Biochemist: This site on a helix-turn-helix domain-containing protein mixes hydrophobic side chains with charged groups and strand backbone. How can a nanobody cover the greasy parts while satisfying the polar ones?

The target is: MFENYDDVVHVEDLMEMLDIGRNKAYELLQSGKVKSFKIGKSYRIPKVCIQQYVLSKVNMKIEEFTGNSY

The starting nanobody is: QVQLVESGGGLVQAGGSLRLSCAASGSIDGMFMVGWYRQAPGKQRELVAAIILGYIKVYADSVKGRFTISRGNAKNTVYLQMNSLSVEDTAVYYCAALSRWRGLIDLLNLENAYWGQGTQVTVSS

Modelled complex:
């Protein structure tokens, strides 16, 4: 997943990878939904953390569709 | 609880090399970050190098190309190889580790970390 991206990316890459605007990207980073670290004011985002976020969204959709009809 | 013990500091001539070691009392495999910080007299503690998630290596600009962070074969040791040392590298070097990742981590203002006692590195001209 995301084979063309480095192991650590910046906010602009996150925006492209998730097809989201800058405001949403910063919201995900600041809320901790996409785990990251900072050096100064620069966000550094491990690709695996983005992959984990994507997979968590898929799992939530699967659970929602397969949730108990009972 | 994790205890960190640094070793390998000492006096070295400018242009020389040193290898620092950080030994943990337990496994560091569960640590999100293990790294090296330094504090020179009259200065604030600063990031030198860190390993994130066990494989992502980050370096301060002032040490890139000269310093190398690595993990030992034992799961409780981290090394800092310091080459081409200058008097500006004189500082107390601290090992630090984070066991919990709470979303956003500021490497310049590390919170809730385990710290070693430090090892002195002195570079003479």
């Amino acid at each position: 997943m995301f084979e063309n991206y480095d192991d650590v990316v910046h906010v602009e890459d996150l925006m492209e990878m998730l097809d989201i605007g800058r405001n949403k990207a910063y919201e995900l980073l600041q809320s901790g939904k996409v785990k990251s670290f900072k050096i100064g004011k620069s966000y550094r985002i491990p690709k695996v953390c983005i992959q984990q976020y994507v997979l968590s969204k898929v799992n939530m959709k699967i659970e929602e569709f397969t949730g108990n009809s009972y | 609880q994790v205890q960190l013990v640094e070793s390998g500091g000492g006096l070295v001539q400018a242009g020389g090399s040193l290898r620092l070691s950080c030994a943990a009392s337990g496994s560091i495999d569960g640590m999100f970050m293990v790294g090296w910080y330094r504090q020179a007299p009259g200065k604030q503690r600063e990031l030198v190098a860190a390993i994130i998630l066990g494989y992502i290596k980050v370096y301060a600009d002032s040490v890139k190309g000269r310093f190398t962070i690595s993990r030992g074969n034992a799961k409780n040791t981290v090394y800092l190889q310091m080459n081409s040392l200058s008097v500006e590298d004189t500082a107390v070097y601290y090992c630090a580790a984070l066991s919990r990742w709470r979303g956003l981590i500021d490497l310049l203002n590390l919170e809730n970390a385990y710290w070693g006692q430090g090892t002195q590195v002195t570079v003479s001209s």

Structural biologist: It starts with CDR2 against the side chains and CDR3 hydrogen-bonded along the backbone. Every structure and binding outcome here is computed rather than measured. Numbering is sequential along each chain, not an antibody scheme, and each round edits the parent sequence, the best design so far.

Biochemist: The first edit is R102D, at a CDR3 arginine with no steady target contact. What happens?

Structural biologist: It is predicted to boost binding and joins the parent sequence. The aspartate has no lasting partner either, so contacts don't explain the gain.

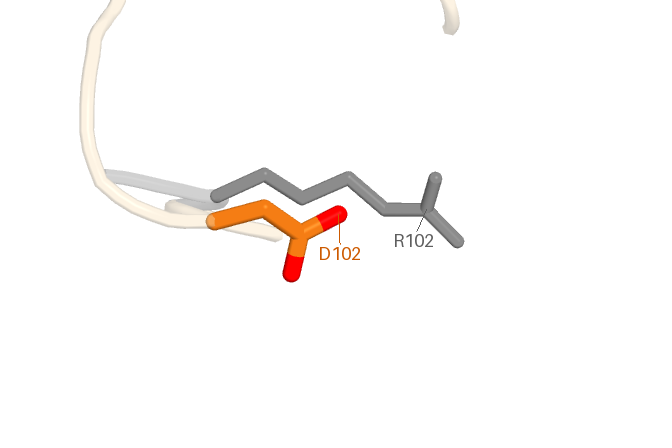
R102D is shown with the old side chain gray and the new orange; target residues, blue in close-ups, are too distant to appear here. Here and below, any dashes link polar atoms that lie close in one sampled model; some don't hold up in repeat predictions, and the text doesn't count them.

Biochemist: In CDR3, I105 lies against target F37 and makes backbone hydrogen bonds to S36 and K38. What about I105P?

Structural biologist: Predicted binding is stronger, so proline stays. It keeps the F37 and K38 contacts but, lacking an amide hydrogen, drops the S36 bond. Binder G103 also loses its S36 bond, and binder V58 leaves F37. Meanwhile, binder F32 reaches target F37, and binder D106 bonds to the target's G40 backbone. Proline may stiffen the loop in a suitable shape.

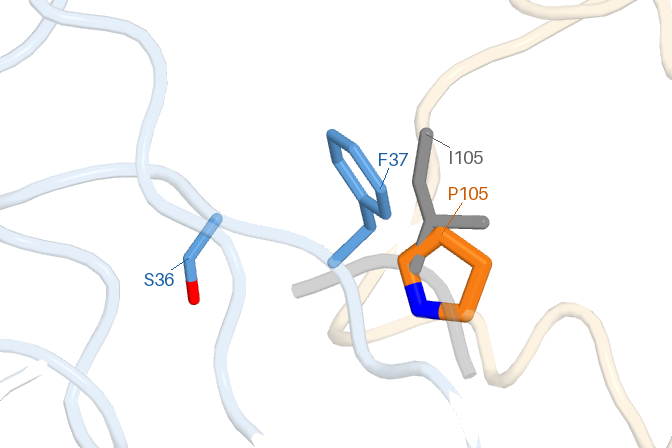
I105P is shown with target S36 and F37.

Biochemist: And Y55L, where the CDR2 tyrosine rests against target D7?

Structural biologist: That is predicted to diminish binding, so tyrosine remains. Leucine finds no steady contact, and binder L53 loses target P46. Perhaps the longer aromatic side chain reaches a target loop that leucine cannot.

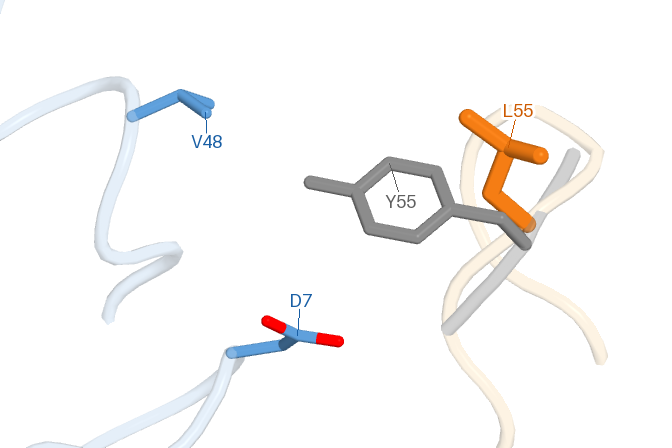
Y55L is shown with target D7 and V48.

Biochemist: Its neighbour I56 touches target V8 and P46. How does I56V fare?

Structural biologist: Predicted binding is weaker, and the edit is dropped. Valine holds V8 but loses P46, suggesting that isoleucine's extra carbon bridges the two.

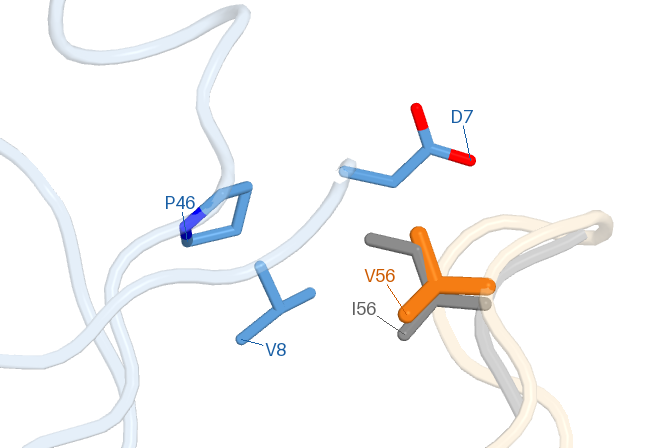
I56V is shown with target D7, V8 and P46.

Biochemist: In CDR3, L107 sits against target F37 and I39 and pairs with the K38 backbone. What does L107V do?

Structural biologist: Predicted binding is far weaker, so leucine stays. The nanobody adopts a different pose in which valine has no stable contact. A shorter side chain, branched next to the backbone, probably fits this strand poorly.

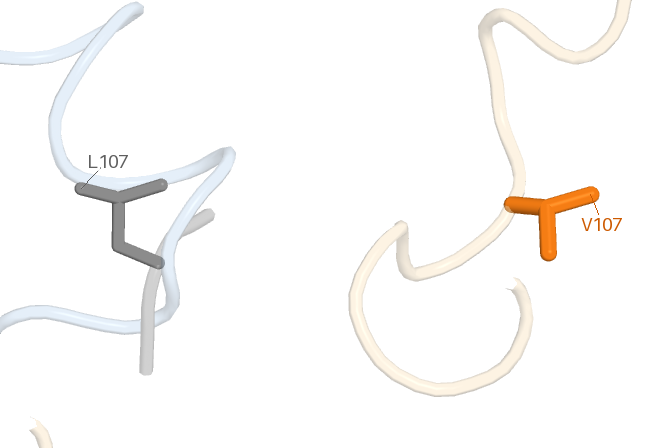
L107V is shown with the old binder laid onto the new pose and no target residue near enough to draw.

Biochemist: What about L107M, replacing that same leucine on target F37 and I39?

Structural biologist: It is predicted to diminish binding greatly and is set aside. No reliable pose emerges. Methionine is hydrophobic and flexible, so greasiness alone seems insufficient.

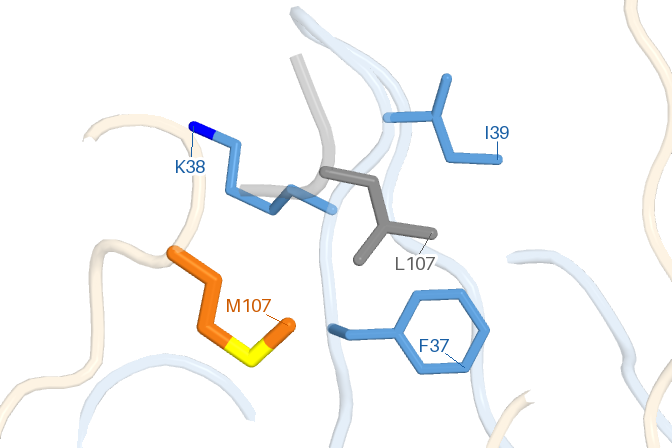
L107M is overlaid on the earlier pose, beside target F37, K38 and I39.

Biochemist: And L107F, putting a ring where leucine meets those residues?

Structural biologist: Again predicted binding is much weaker, and the parent sequence stands. The binding arrangement is uncertain, but the ring may be too bulky or flat for leucine's place.

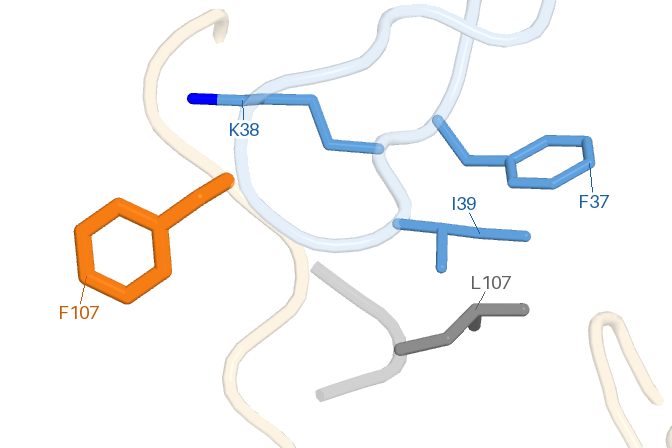
L107F is overlaid on the earlier pose, beside target F37, K38 and I39.

Biochemist: Binder P105 contacts target F37 and K38, while binder L108 covers target I39 and G40. What comes of P105V+L108V?

Structural biologist: The pair is predicted to diminish binding and isn't kept. Binder V105 and G103 restore the backbone bonds to target S36, but V108 reaches only I39, and binder D106 loses target K38 and G40. Those restored bonds apparently don't compensate, though neither edit can be blamed alone.

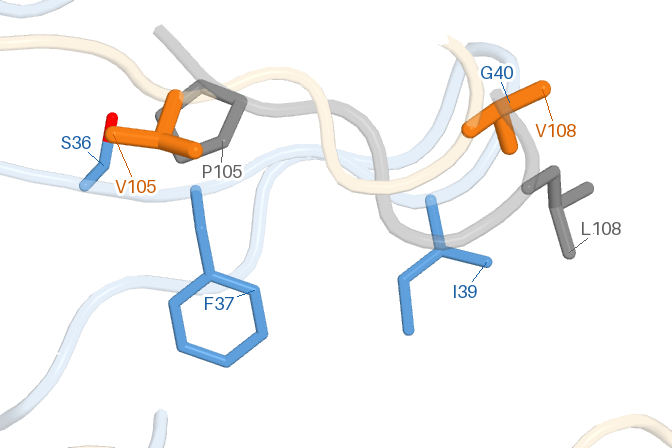
P105V+L108V is shown with target S36, F37, I39 and G40.

Biochemist: L107I swaps the leucine on target F37, K38 and I39 for its isomer. What follows?

Structural biologist: Much weaker predicted binding, so leucine is retained. The pose shifts, isoleucine makes no steady contact, and binder V58, W101 and P105 each lose an interaction. With size unchanged, the branch position probably matters, and a need for leucine's shape fits all four replacements.

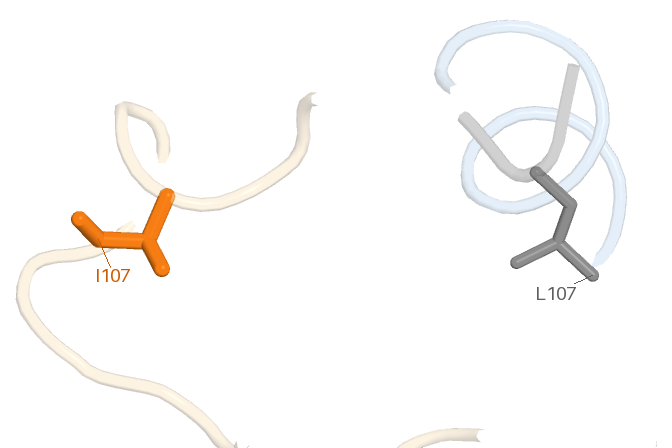
L107I is shown with the old binder laid onto the new pose and no target residue within drawing range.

Biochemist: W101 in CDR3 touches target K35, S36, P46 and C49, hydrogen-bonding to the first two. How about W101S?

Structural biologist: Predicted binding is weaker, and tryptophan stays. Serine only grazes K35, and binder V58 loses target I39. The likely cost is the broad surface that the ring covers.

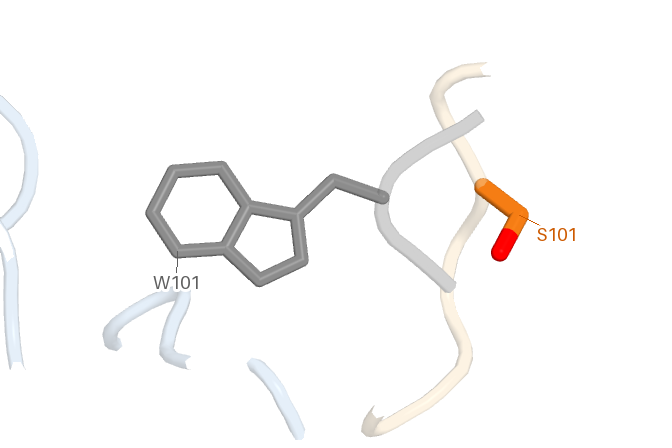
W101S is shown with the old binder laid onto the new pose and no target residue close enough to appear.

Biochemist: W101D+L108N replaces that tryptophan, spanning target K35 to C49, and the leucine on target I39 and G40. The result?

Structural biologist: Together they are predicted to diminish binding, so neither carries forward. D101 makes a backbone hydrogen bond and a salt bridge with target K35, which binder F32 and G103 also reach. However, the ring's packing is gone and N108 touches only I39. Polar gains may not repay lost packing, but the two effects aren't separated.

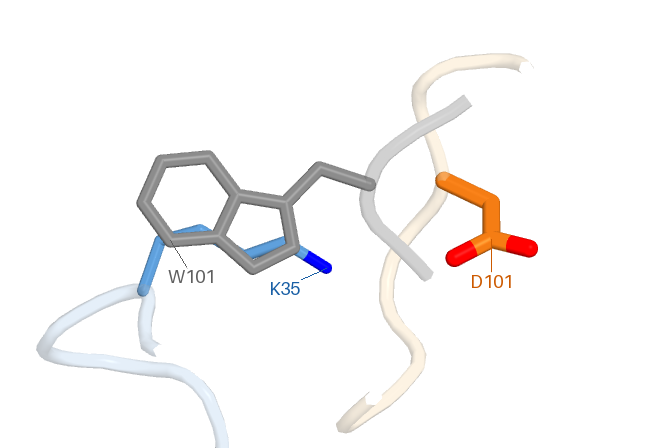
W101D is shown with target K35, the old binder laid onto the new pose.

Biochemist: Back in CDR2, I52 leans on target F37. What does I52F give?

Structural biologist: Predicted binding is far weaker, leaving isoleucine in place. Phenylalanine still meets F37, but binder L53 and I56 lose target P46, and binder V58 loses target I39. The larger ring plausibly props CDR2 away from the surface.

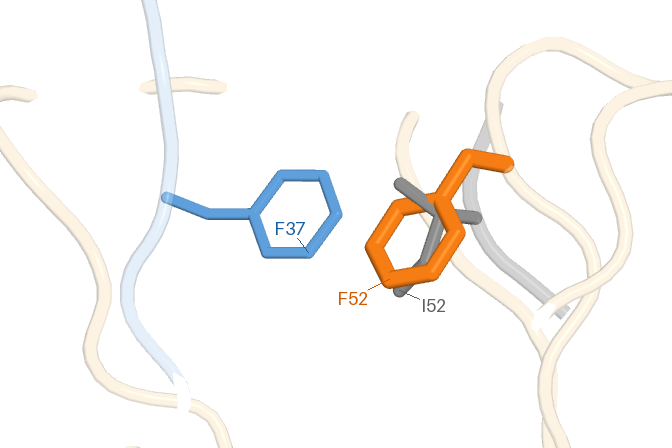
I52F is shown with target F37.

Biochemist: And P105W, at the proline that touches target F37 and bonds to the K38 backbone?

Structural biologist: It is predicted to diminish binding sharply and is discarded. There is no dependable pose to read contacts from. Tryptophan might crowd the strand while also removing proline's restraint.

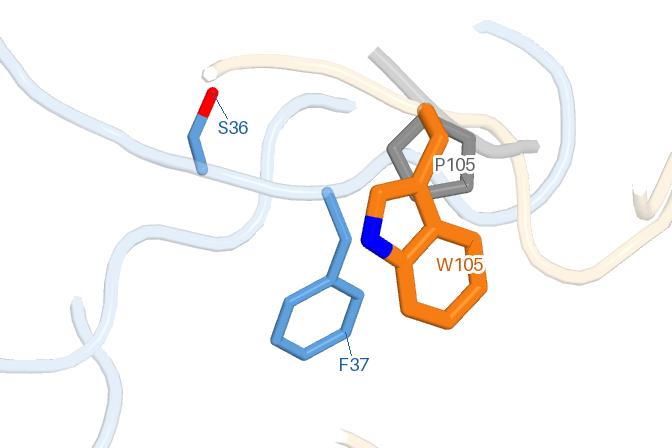
P105W is shown with target S36 and F37.

Biochemist: Binder Y55 meets target D7, and binder L104 lies against target S36, F37, K38 and Y43. What about Y55K+L104W?

Structural biologist: Predicted binding is much weaker, so the parent sequence is unchanged. Without a trustworthy pose, nothing supports a salt bridge from lysine to D7. Losing tyrosine, adding bulk in CDR3, or both could be responsible.

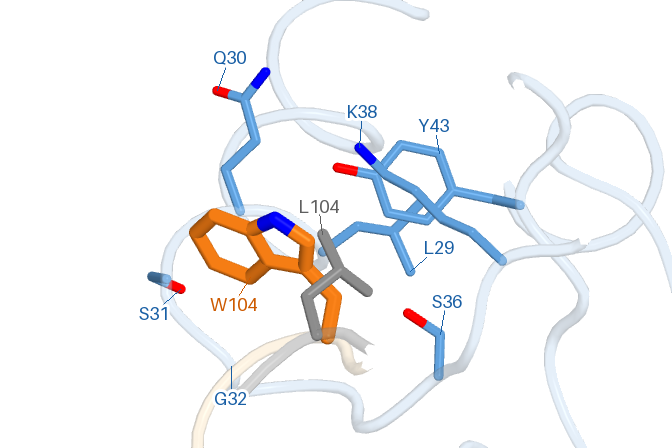
L104W is shown with target residues including L29, S36, K38 and Y43.

Biochemist: L53V+L107W changes one leucine on target P46 and another on target F37 and I39. How does that round go?

Structural biologist: This pair is predicted to diminish binding greatly and is left behind. Its placement on the target is unresolved. The other L107 edits make tryptophan a suspect, but L53V's share is unknown.

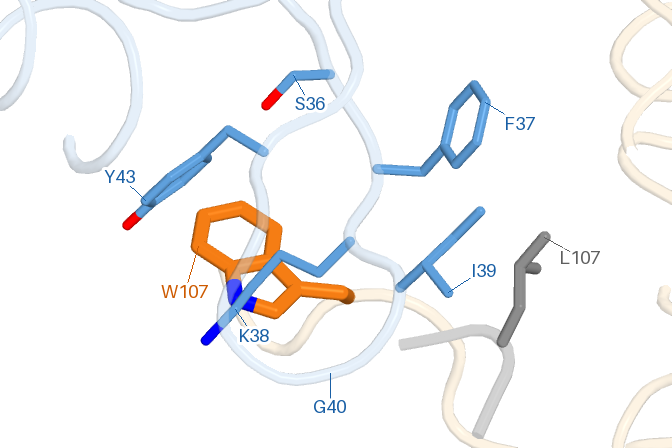
L107W is overlaid on the earlier pose, with target residues including F37, K38 and I39.

Biochemist: W101Y+L104P replaces the tryptophan on target K35, S36, P46 and C49 and the leucine on target S36, F37, K38 and Y43. What happens?

Structural biologist: Predicted binding is stronger, and both edits enter the parent sequence. Y101 rests on K35 and keeps the hydrogen bond to the S36 backbone, while P104 touches just Y43. Binder V58 trades target I39 for F37, binder D106 settles against target G40, and binder Y55 leaves target D7. The edited residues touch less, so contacts alone don't explain the gain. Adjacent prolines may preshape CDR3 while tyrosine preserves part of tryptophan's role, but neither edit earns separate credit.

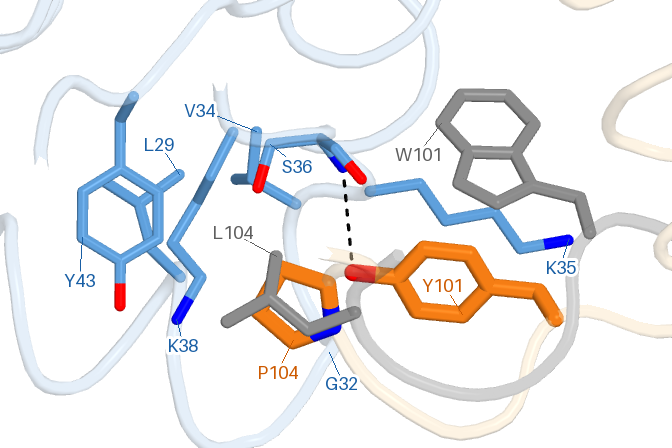
W101Y+L104P is shown with target residues including K35, S36, K38 and Y43.

Biochemist: Which design comes out best overall?

Structural biologist: The one carrying W101Y+R102D+L104P+I105P. Its predicted binding is far stronger than the start's, and its interface is modelled with confidence.

Its sequence is: QVQLVESGGGLVQAGGSLRLSCAASGSIDGMFMVGWYRQAPGKQRELVAAIILGYIKVYADSVKGRFTISRGNAKNTVYLQMNSLSVEDTAVYYCAALSRYDGPPDLLNLENAYWGQGTQVTVSS

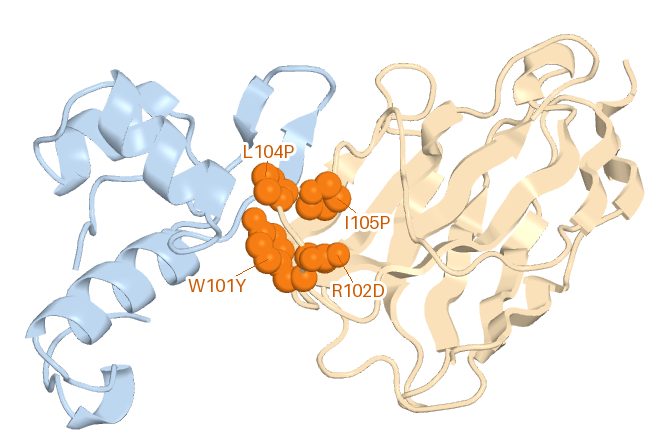
The final complex shows the target in pale blue and the binder in pale orange, with side chains that differ from the start as orange spheres.

Biochemist: So what does this target want from a binder?

Structural biologist: The predictions favor closely fitted hydrophobic packing beside backbone pairing. Binder F32, I52, V58, P105 and L107 surround target F37, while binder P105 and L107 bond to the target's K38 backbone and binder D106 to that of G40. Binder L107 and L108 cover target I39, binder L53 and I56 cover target P46, and I56 also reaches target V8.

On the binder, they favor leucine at 107 above all, isoleucine at 52 and 56, tyrosine over leucine at 55, aspartate over arginine at 102, and proline at 105. Position 101 appears to suit an aromatic hydrogen-bond donor, with tyrosine doing best in combination with proline at 104. They disfavor large rings at 52, 105 or 107, shortening 56, small polar residues at 101, and even conservative replacements for L107.